# Reshaping a minibinder for a Glycomyces SUKH-4 immunity protein

The starting design is a helical minibinder of 92 residues that rests mainly with its first and third helices against the target, a SUKH-4 immunity protein from a Glycomyces toxin-antitoxin system.

Target sequence: MNHRDAMARKIGLLRSTGAVEELERRWEDADEDPPYATYVVVEIAEGAEPEREWPGGLGDFYRLTAAASFGGVDVRPEDQIAAQRPVDSAGEPIDDRQWVRIGDIGYEDALLMDAESGEVMVYVGSYFKYGWDSPAALTCADVPEFIDTVAIGPRHKEIRGPVDRQREPWWETDPWYLYLVEAGFVEEGQ

Starting binder: SKKFSEAMEKVFDFEDEVGPLGFKLKNLTRKGAPEEKKQAVIKQIQEVVEEMKEFVKKLNPEDRKHFRVPLENMKNEFPNSPVLQKIFAQLE

A model of the two together, with the target as the first chain:
């Protein structure tokens, strides 16, 4: 199954199995001020025809959902996409490509897409704070790969940077990641 | 491997306080929470920024250059909030 079909299947399953309602119920039952790393909002808006032609399957994503949250991953509505280039610790662009911000990761990181190729990056601007060599925590060839393998898949644990460079395995208590395991989107130990 | 000045380490500590509050505000906004709850979180962000500001003033030129990166990221998280843009601008 290619990533485009897998993306459509996974979003369809989240809708048809009542995942949004169940995670909303769990969130409403939680302490008002849970640890910020476990604060989950799942939203999957109705699909809409995009106003523009986008590379890399972003248009296919919007036809499935006009805006969505997958735990710590938010994909912005089309009208909130804005130019943003990934920069190094000195504030210099890391390349010449025309990047746009198509989403938000956690509380200050970004989901960026190359406006020409459709390549996707999880951008962590404070990467130097953690001793990393690059602001790119992960990359995917396009939006369908990102949704299938990261947003709703085993690579979700990589959205805060390289797994072996993290202080604690935050995904082991993350309500979204735990739900992905429970619902069979991620195999335990994967 | 790079060590940051003492002032920059404090700035990072305050940034770590702003992050969860920003995430909470984003989630409250998406869920249509009462305005009073959102305003309470905005006030908490302002209080942290007031303390953070004093350490930003102490940054050496190199660390100040580095700080511009996370500052822009915080502003990009809330592109449509004039209130938060004004609050974060205090750190410029």
């Amino acid at each position: 199954m290619n990533h485009r079909d897998a993306m459509a299947r996974k979003i369809g399953l989240l809708r048809s199995t009542g995942a949004v309602e169940e995670l909303e119920r769990r969130w409403e039952d939680a302490d008002e001020d849970p640890p910020y790393a476990t604060y989950v909002v799942v939203e999957i808006a109705e699909g809409a025809e995009p106003e523009r032609e986008w590379p890399g399957g972003l248009g296919d994503f919007y036809r499935l959902t006009a805006a969505a949250s997958f735990g710590g991953v938010d994909v912005r509505p089309e009208d909130q996409i804005a130019a943003q280039r990934p920069v190094d610790s000195a504030g210099e662009p890391i390349d010449d490509r025309q990047w746009v911000r198509i989403g938000d990761i956690g509380y200050e990181d970004a989901l960026l897409m190359d406006a020409e190729s459709g390549e996707v990056m999880v951008y962590v601007g404070s990467y130097f704070k953690y001793g990393w060599d690059s602001p790119a925590a992960l990359t995917c060839a396009d939006v369908p790969e990102f949704i299938d393998t990261v947003a709703i898949g085993p690579r979700h644990k990589e959205i805060r940077g390289p797994v072996d460079r993290q202080r604690e395995p935050w995904w082991e208590t993350d309500p979204w990641y735990l739900y992905l395991v429970e619902a069979g989107f991620v195999e335990e130990g994967q | 491997s790079k060590k940051f000045s003492e002032a920059m380490e404090k700035v990072f500590d305050f940034e770590d306080e702003v992050g969860p509050l920003g995430f909470k505000l984003k989630n409250l906004t998406r869920k249509g929470a009462p305005e009073e709850k959102k305003q309470a979180v905005i006030k908490q962000i302002q209080e942290v920024v007031e303390e953070m500001k004093e350490f930003v003033k102490k940054l050496n030129p190199e660390d100040r250059k580095h700080f511009r990166v996370p500052l822009e990221n915080m502003k990009n998280e809330f592109p449509n909030s004039p209130v938060l843009q004004k609050i974060f601008a205090q750190l410029e």

The binder's Phe4 and Phe12 lie against the target's Phe128 and Lys129. Farther along helix 1, binder Phe23 meets target Tyr39, Gly106 and Tyr107, flanked by salt bridges. Helix 3 brings binder His66 and Val69 to the target loop around Ser89.

Every structure and outcome here is computed, not measured. Each round tries one swap on the parent, the best design so far, and only a swap that improves on it is carried forward.

## Round 1: Phe12Asp

Suppose someone swaps in Phe12Asp. Is that an upgrade for binding?

Prediction: No, a large downgrade. In the parent, this helix 1 ring rests against target Phe128 and Lys129. With aspartate, the binder cannot be placed reliably. A short, charged group probably makes a poor substitute for a broad nonpolar surface.

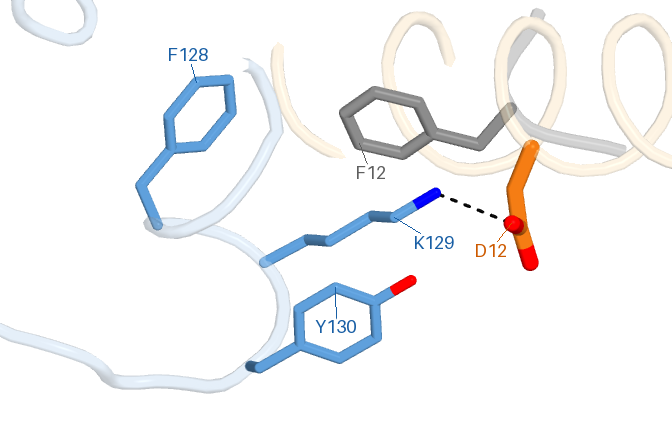
Phe12Asp beside target Phe128, Lys129 and Tyr130, with the old side chain gray, the new one orange and target residues blue. Dashes in these pictures mark polar contacts in a single prediction; some don't hold up in repeat predictions, and the text doesn't count them.

## Round 2: Lys37Asn

Should I prioritize Lys37Asn when choosing which binders to make?

Prediction: No particular reason; expected binding is about the same. Neither side chain at this helix 2 position keeps a steady contact with the target.

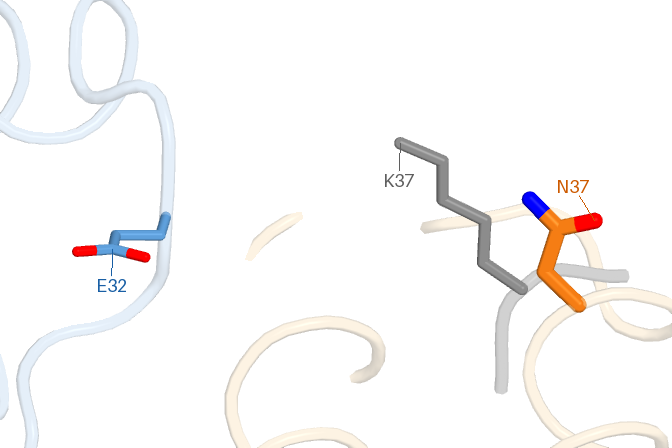
Lys37Asn with target Glu32.

## Round 3: His66Lys

Does the His66Lys variant still hold onto the target as well as the parent?

Prediction: Yes, about as well. Lysine loses histidine's hydrogen bond to the backbone of target Ser89 but still lies against Ser89 and Phe128. New contacts along helix 3, from binder Pro70 to target Ser126 and binder Asn73 to target Gln84, may compensate.

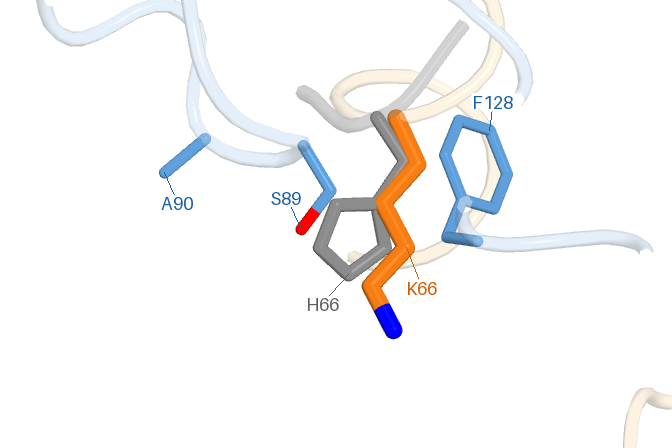
His66Lys with target Ser89, Ala90 and Phe128.

## Round 4: Val69Ser

Would swapping in Val69Ser be an upgrade?

Prediction: No, a downgrade. This helix 3 valine nestles among target Val87, Ser89, Gly125 and Phe128. Serine trades that packing for a hydrogen bond to target Tyr123. Although binder Asn73 and Asn76 gain contacts, the nonpolar fit seems to be worth more.

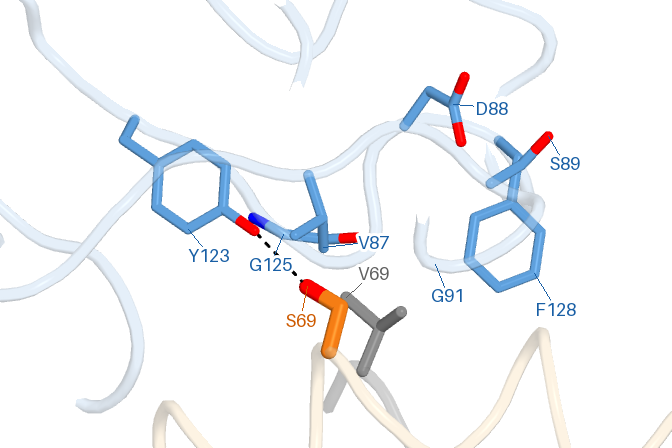
Val69Ser with target Val87, Ser89, Tyr123, Gly125 and Phe128.

## Round 5: Pro79Leu

Does Pro79Leu deserve priority among binders to make?

Prediction: Not especially; modelled binding hardly moves. This loop proline only grazes target Arg76, and leucine finds no lasting partner, so there appears to be little to lose or gain.

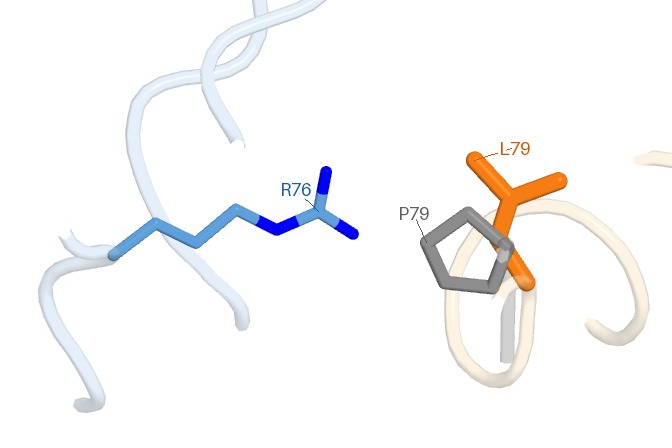
Pro79Leu with target Arg76.

## Round 6: Phe12Gly

Does the Phe12Gly variant hold on as well as before?

Prediction: No, it holds on far less well. Glycine removes the side chain that covers target Phe128 and Lys129, and no dependable bound arrangement emerges. Lost packing is a likely cause, and glycine's flexibility may also loosen helix 1.

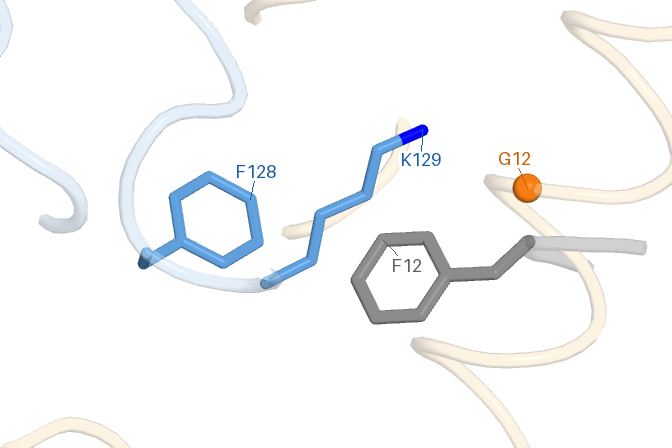
Phe12Gly with target Phe128 and Lys129.

## Round 7: Glu15Gln

Suppose Glu15Gln goes in. Is that an upgrade?

Prediction: No, more of a wash. This helix 1 glutamate forms a salt bridge with target Lys129 and a hydrogen bond with Ser126, but sits near the target's negative Glu108. Glutamine gives up the bridge and hydrogen-bonds to both Glu108 and Ser126, so lost attraction and relieved repulsion may cancel.

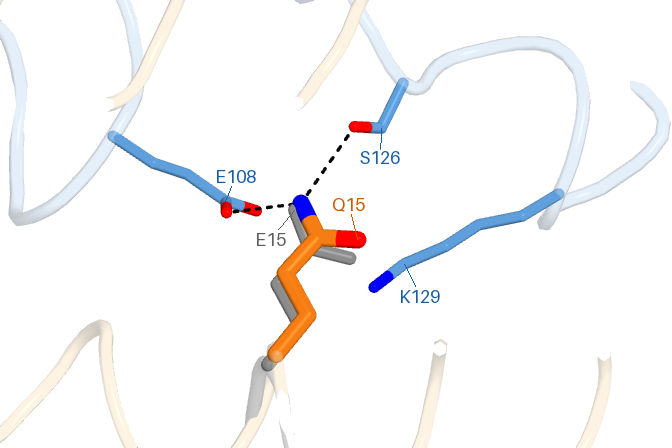
Glu15Gln with target Glu108, Ser126 and Lys129.

## Round 8: Glu15Lys

Should I prioritize Glu15Lys?

Prediction: No, deprioritize it; predicted binding falls sharply. Lysine cannot keep glutamate's salt bridge to target Lys129 and might repel that residue. The variant's placement is too uncertain, however, for contacts to establish the cause.

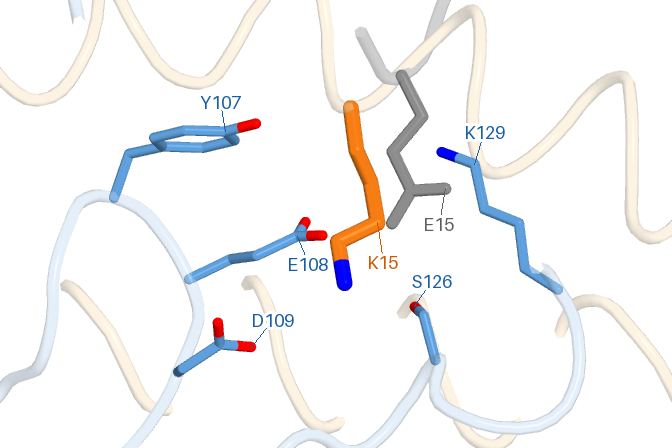
Glu15Lys laid onto the parent's pose, with target Glu108, Ser126 and Lys129.

## Round 9: Lys31Arg

With Lys31Arg, does the binder still hold on as well?

Prediction: Yes, much the same. This helix 1 lysine leans on target Trp27 and Val41. Arginine keeps Trp27, leaves Val41 and forms salt bridges with target Glu24 and Glu28. These bring no clear benefit, perhaps because water competes for the charged groups.

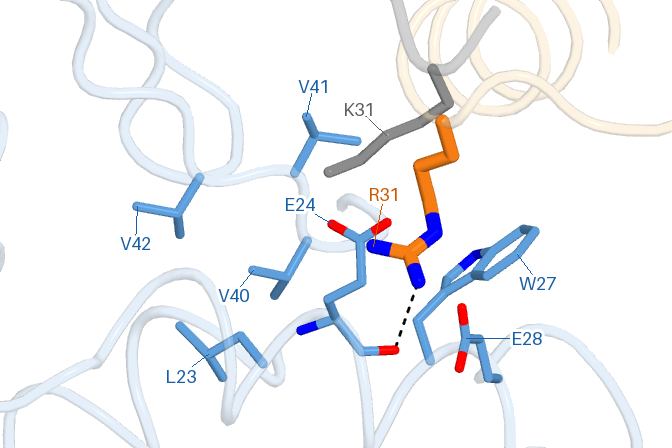
Lys31Arg with target Glu24, Trp27, Glu28 and Val41.

## Round 10: Gly19Phe

If someone swaps in Gly19Phe, is binding upgraded?

Prediction: No, it comes out about even. The helix 1 glycine just brushes target Tyr107, whereas phenylalanine settles against Tyr107 and Glu108. The contacts do not explain why the extra packing earns nothing.

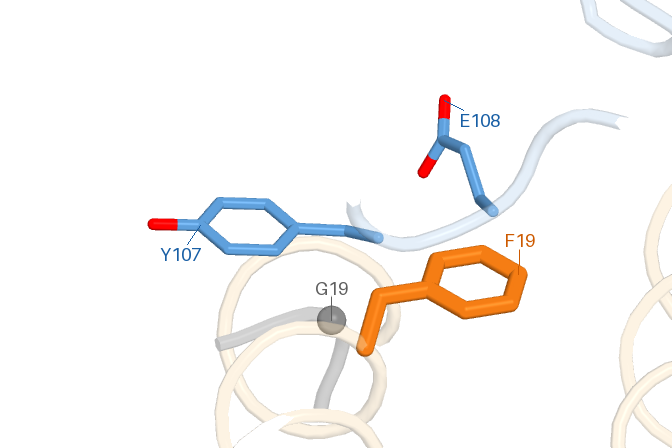
Gly19Phe with target Tyr107 and Glu108.

## Round 11: Glu77Ala

Should Glu77Ala be a priority when choosing binders?

Prediction: Yes, prioritize it; predicted binding rises. This loop glutamate pairs with target Arg101 but lies near the target's like-charged Asp104. Alanine drops both interactions and stays against target Tyr107, which gains a backbone hydrogen bond from binder Met74 and packing from binder Phe88. Removing the charge plausibly lets this region fit more closely. Glu77Ala joins the parent.

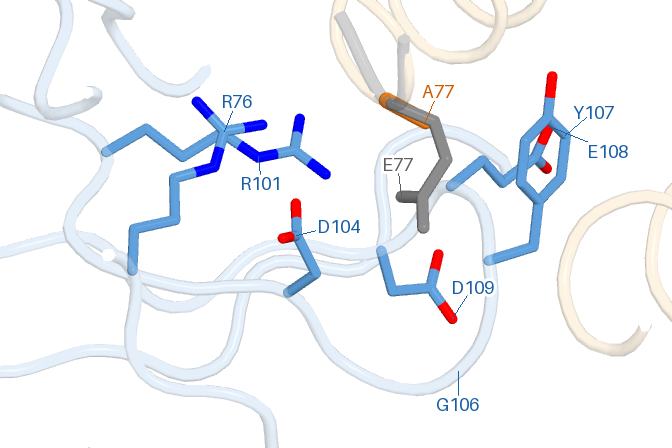
Glu77Ala with target Arg101, Asp104 and Tyr107.

## Round 12: Glu15Arg

Does the Glu15Arg variant hold on as well as the new parent?

Prediction: Yes, about as well. Arginine bridges to target Glu108 instead of Lys129, which becomes the nearby like charge, and keeps the Ser126 hydrogen bond. Binder Met74 and Ala77 lose contacts with target Tyr107. Positive charge alone therefore seems not to explain the lysine result, though the parents differ.

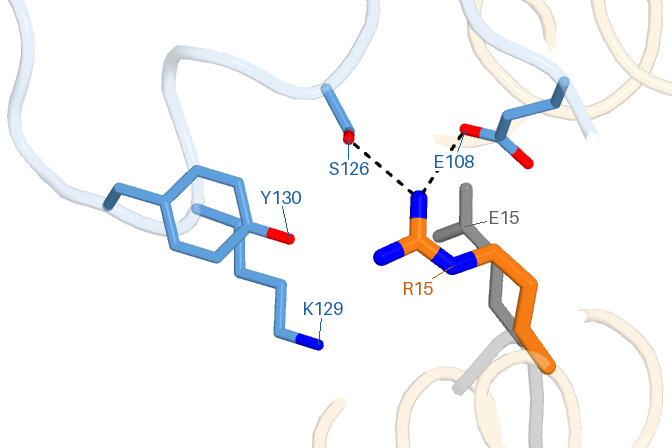
Glu15Arg with target Glu108, Ser126 and Lys129.

## Round 13: Val69Met

Suppose someone tries Val69Met. Is that an upgrade?

Prediction: No, a downgrade. Methionine keeps target Val87 but exchanges Gly125 for Tyr123. Binder Pro70 and Asn73 gain contacts, while binder Met74 loses its backbone hydrogen bond to target Tyr107. Together with serine, this suggests a site suited to a compact nonpolar side chain.

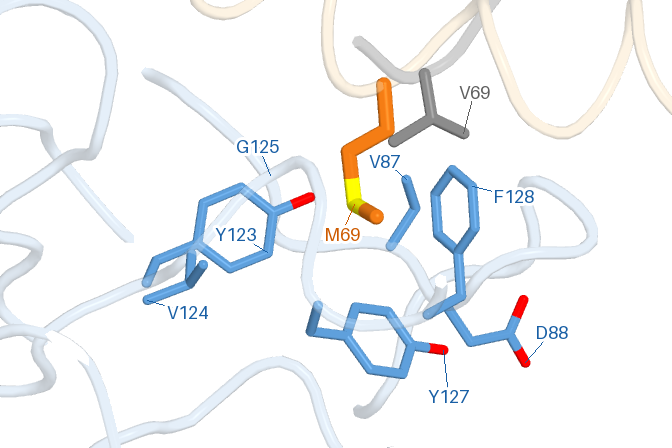
Val69Met with target Val87, Tyr123 and Gly125.

## Round 14: Pro20Asp

Is Pro20Asp one to prioritize?

Prediction: No particular reason; computed binding is essentially unchanged. Proline and aspartate both rest against target Tyr36, so this helix 1 contact apparently does not require the proline ring.

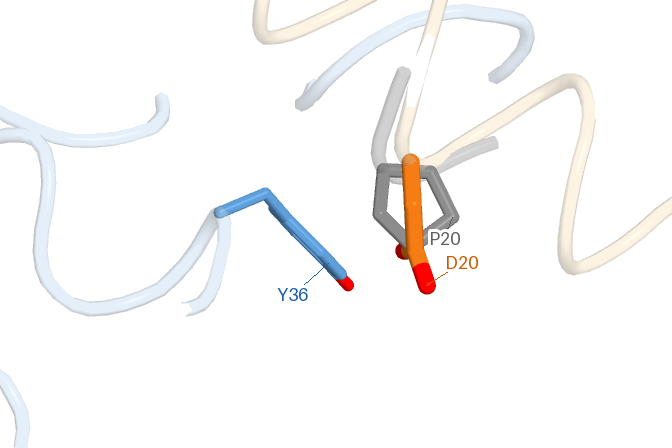
Pro20Asp with target Tyr36.

## Round 15: Phe12Ser

Does the binder keep its hold with Phe12Ser?

Prediction: No, it holds on less well. Serine still touches target Lys129 but loses Phe128, which binder Met8 now meets. Helix 3 contacts also shift: binder Arg68 and Asn73 gain partners, while Lys65 and His66 release target Ala90 and Ser89. As with aspartate and glycine, the missing ring is the likely problem.

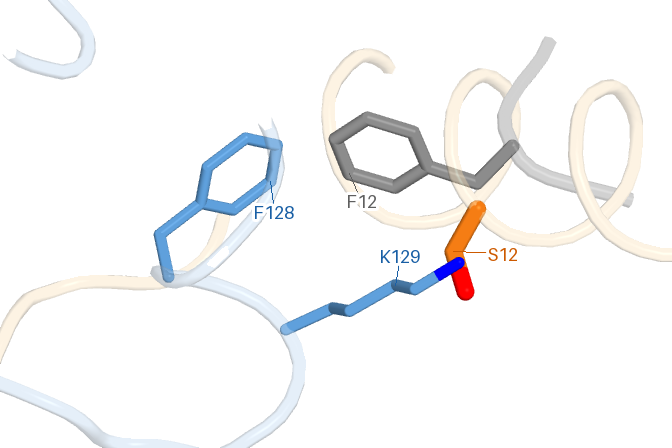
Phe12Ser with target Phe128 and Lys129.

## Round 16: Asn80Pro

Would Asn80Pro be an upgrade for binding?

Prediction: Yes, an upgrade. Neither residue steadily contacts the target, so the effect is presumably indirect, perhaps through proline stiffening its loop. Binder Asp16 gains a salt bridge to target Arg167, and binder Lys31 and Pro70 reach target Glu24 and Ser126, respectively. Binder Glu15 and Asn76 lose hydrogen bonds. Asn80Pro joins Glu77Ala in the parent.

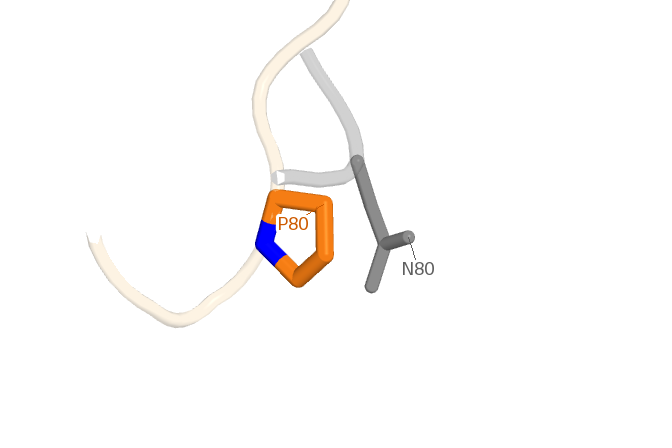
Asn80Pro, with the old binder laid onto the new pose and no target residue near enough to draw.

## Round 17: Pro70Leu

Should I give Pro70Leu priority?

Prediction: Not particularly; expected binding stays level. In helix 3, leucine keeps proline's contact with target Ser126 but loses Phe128. Gains at binder Met8 and Glu15 may offset this and other losses at binder Asp16 and Val69.

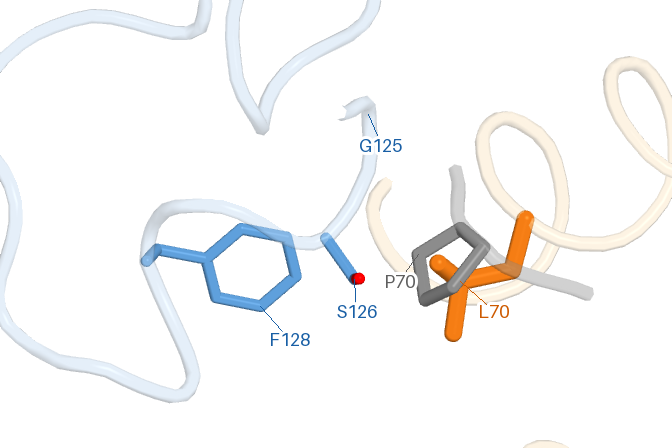
Pro70Leu with target Gly125, Ser126 and Phe128.

## Round 18: Lys24His

Does the Lys24His variant hold on as well as before?

Prediction: Yes, about as well. This helix 1 lysine forms a salt bridge with target Asp33 and lies along Tyr39, while histidine merely skims target Pro34. Those lysine contacts appear dispensable.

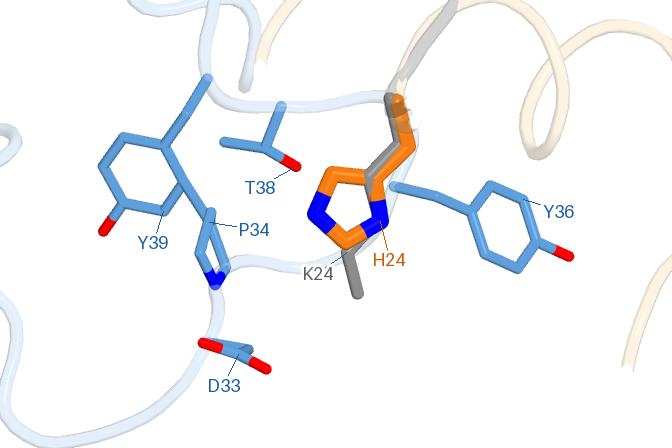
Lys24His with target Asp33, Pro34 and Tyr39.

## The design with Glu77Ala and Asn80Pro

The best design carries Glu77Ala and Asn80Pro. It is predicted to bind far better than the start, and its interface is modelled with confidence.

Final binder: SKKFSEAMEKVFDFEDEVGPLGFKLKNLTRKGAPEEKKQAVIKQIQEVVEEMKEFVKKLNPEDRKHFRVPLENMKNAFPPSPVLQKIFAQLE

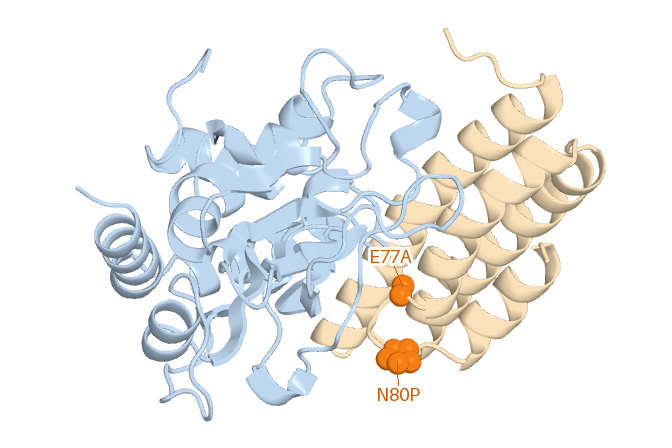
The whole final complex, target pale blue and binder pale orange, with the changed side chains, Ala77 and Pro80, as orange spheres.

What does this target want from a binder?

The predictions favor a large aromatic side chain at binder position 12, against target Phe128 and Lys129, and a compact nonpolar one at 69, near target Ser89 and Gly125. They prefer small, neutral alanine to glutamate at 77, where it joins binder Met74, Leu84 and Phe88 around target Tyr107, and proline to asparagine at loop position 80.

Binder Phe4, Phe23 and Phe78 add packing, while salt bridges link binder Asp13 and Asp16 to target Arg167, and binder Lys26 and Arg30 to target Asp74. No swap tests their importance.

The predictions argue against shrinking Phe12, replacing Val69 with serine or methionine, and putting lysine at 15, although glutamine and arginine are tolerated there. Extra packing at 19 and extra salt bridges at 31 bring no predicted gain, so preserving the nonpolar fit at 12 and 69 appears to matter more than adding contacts.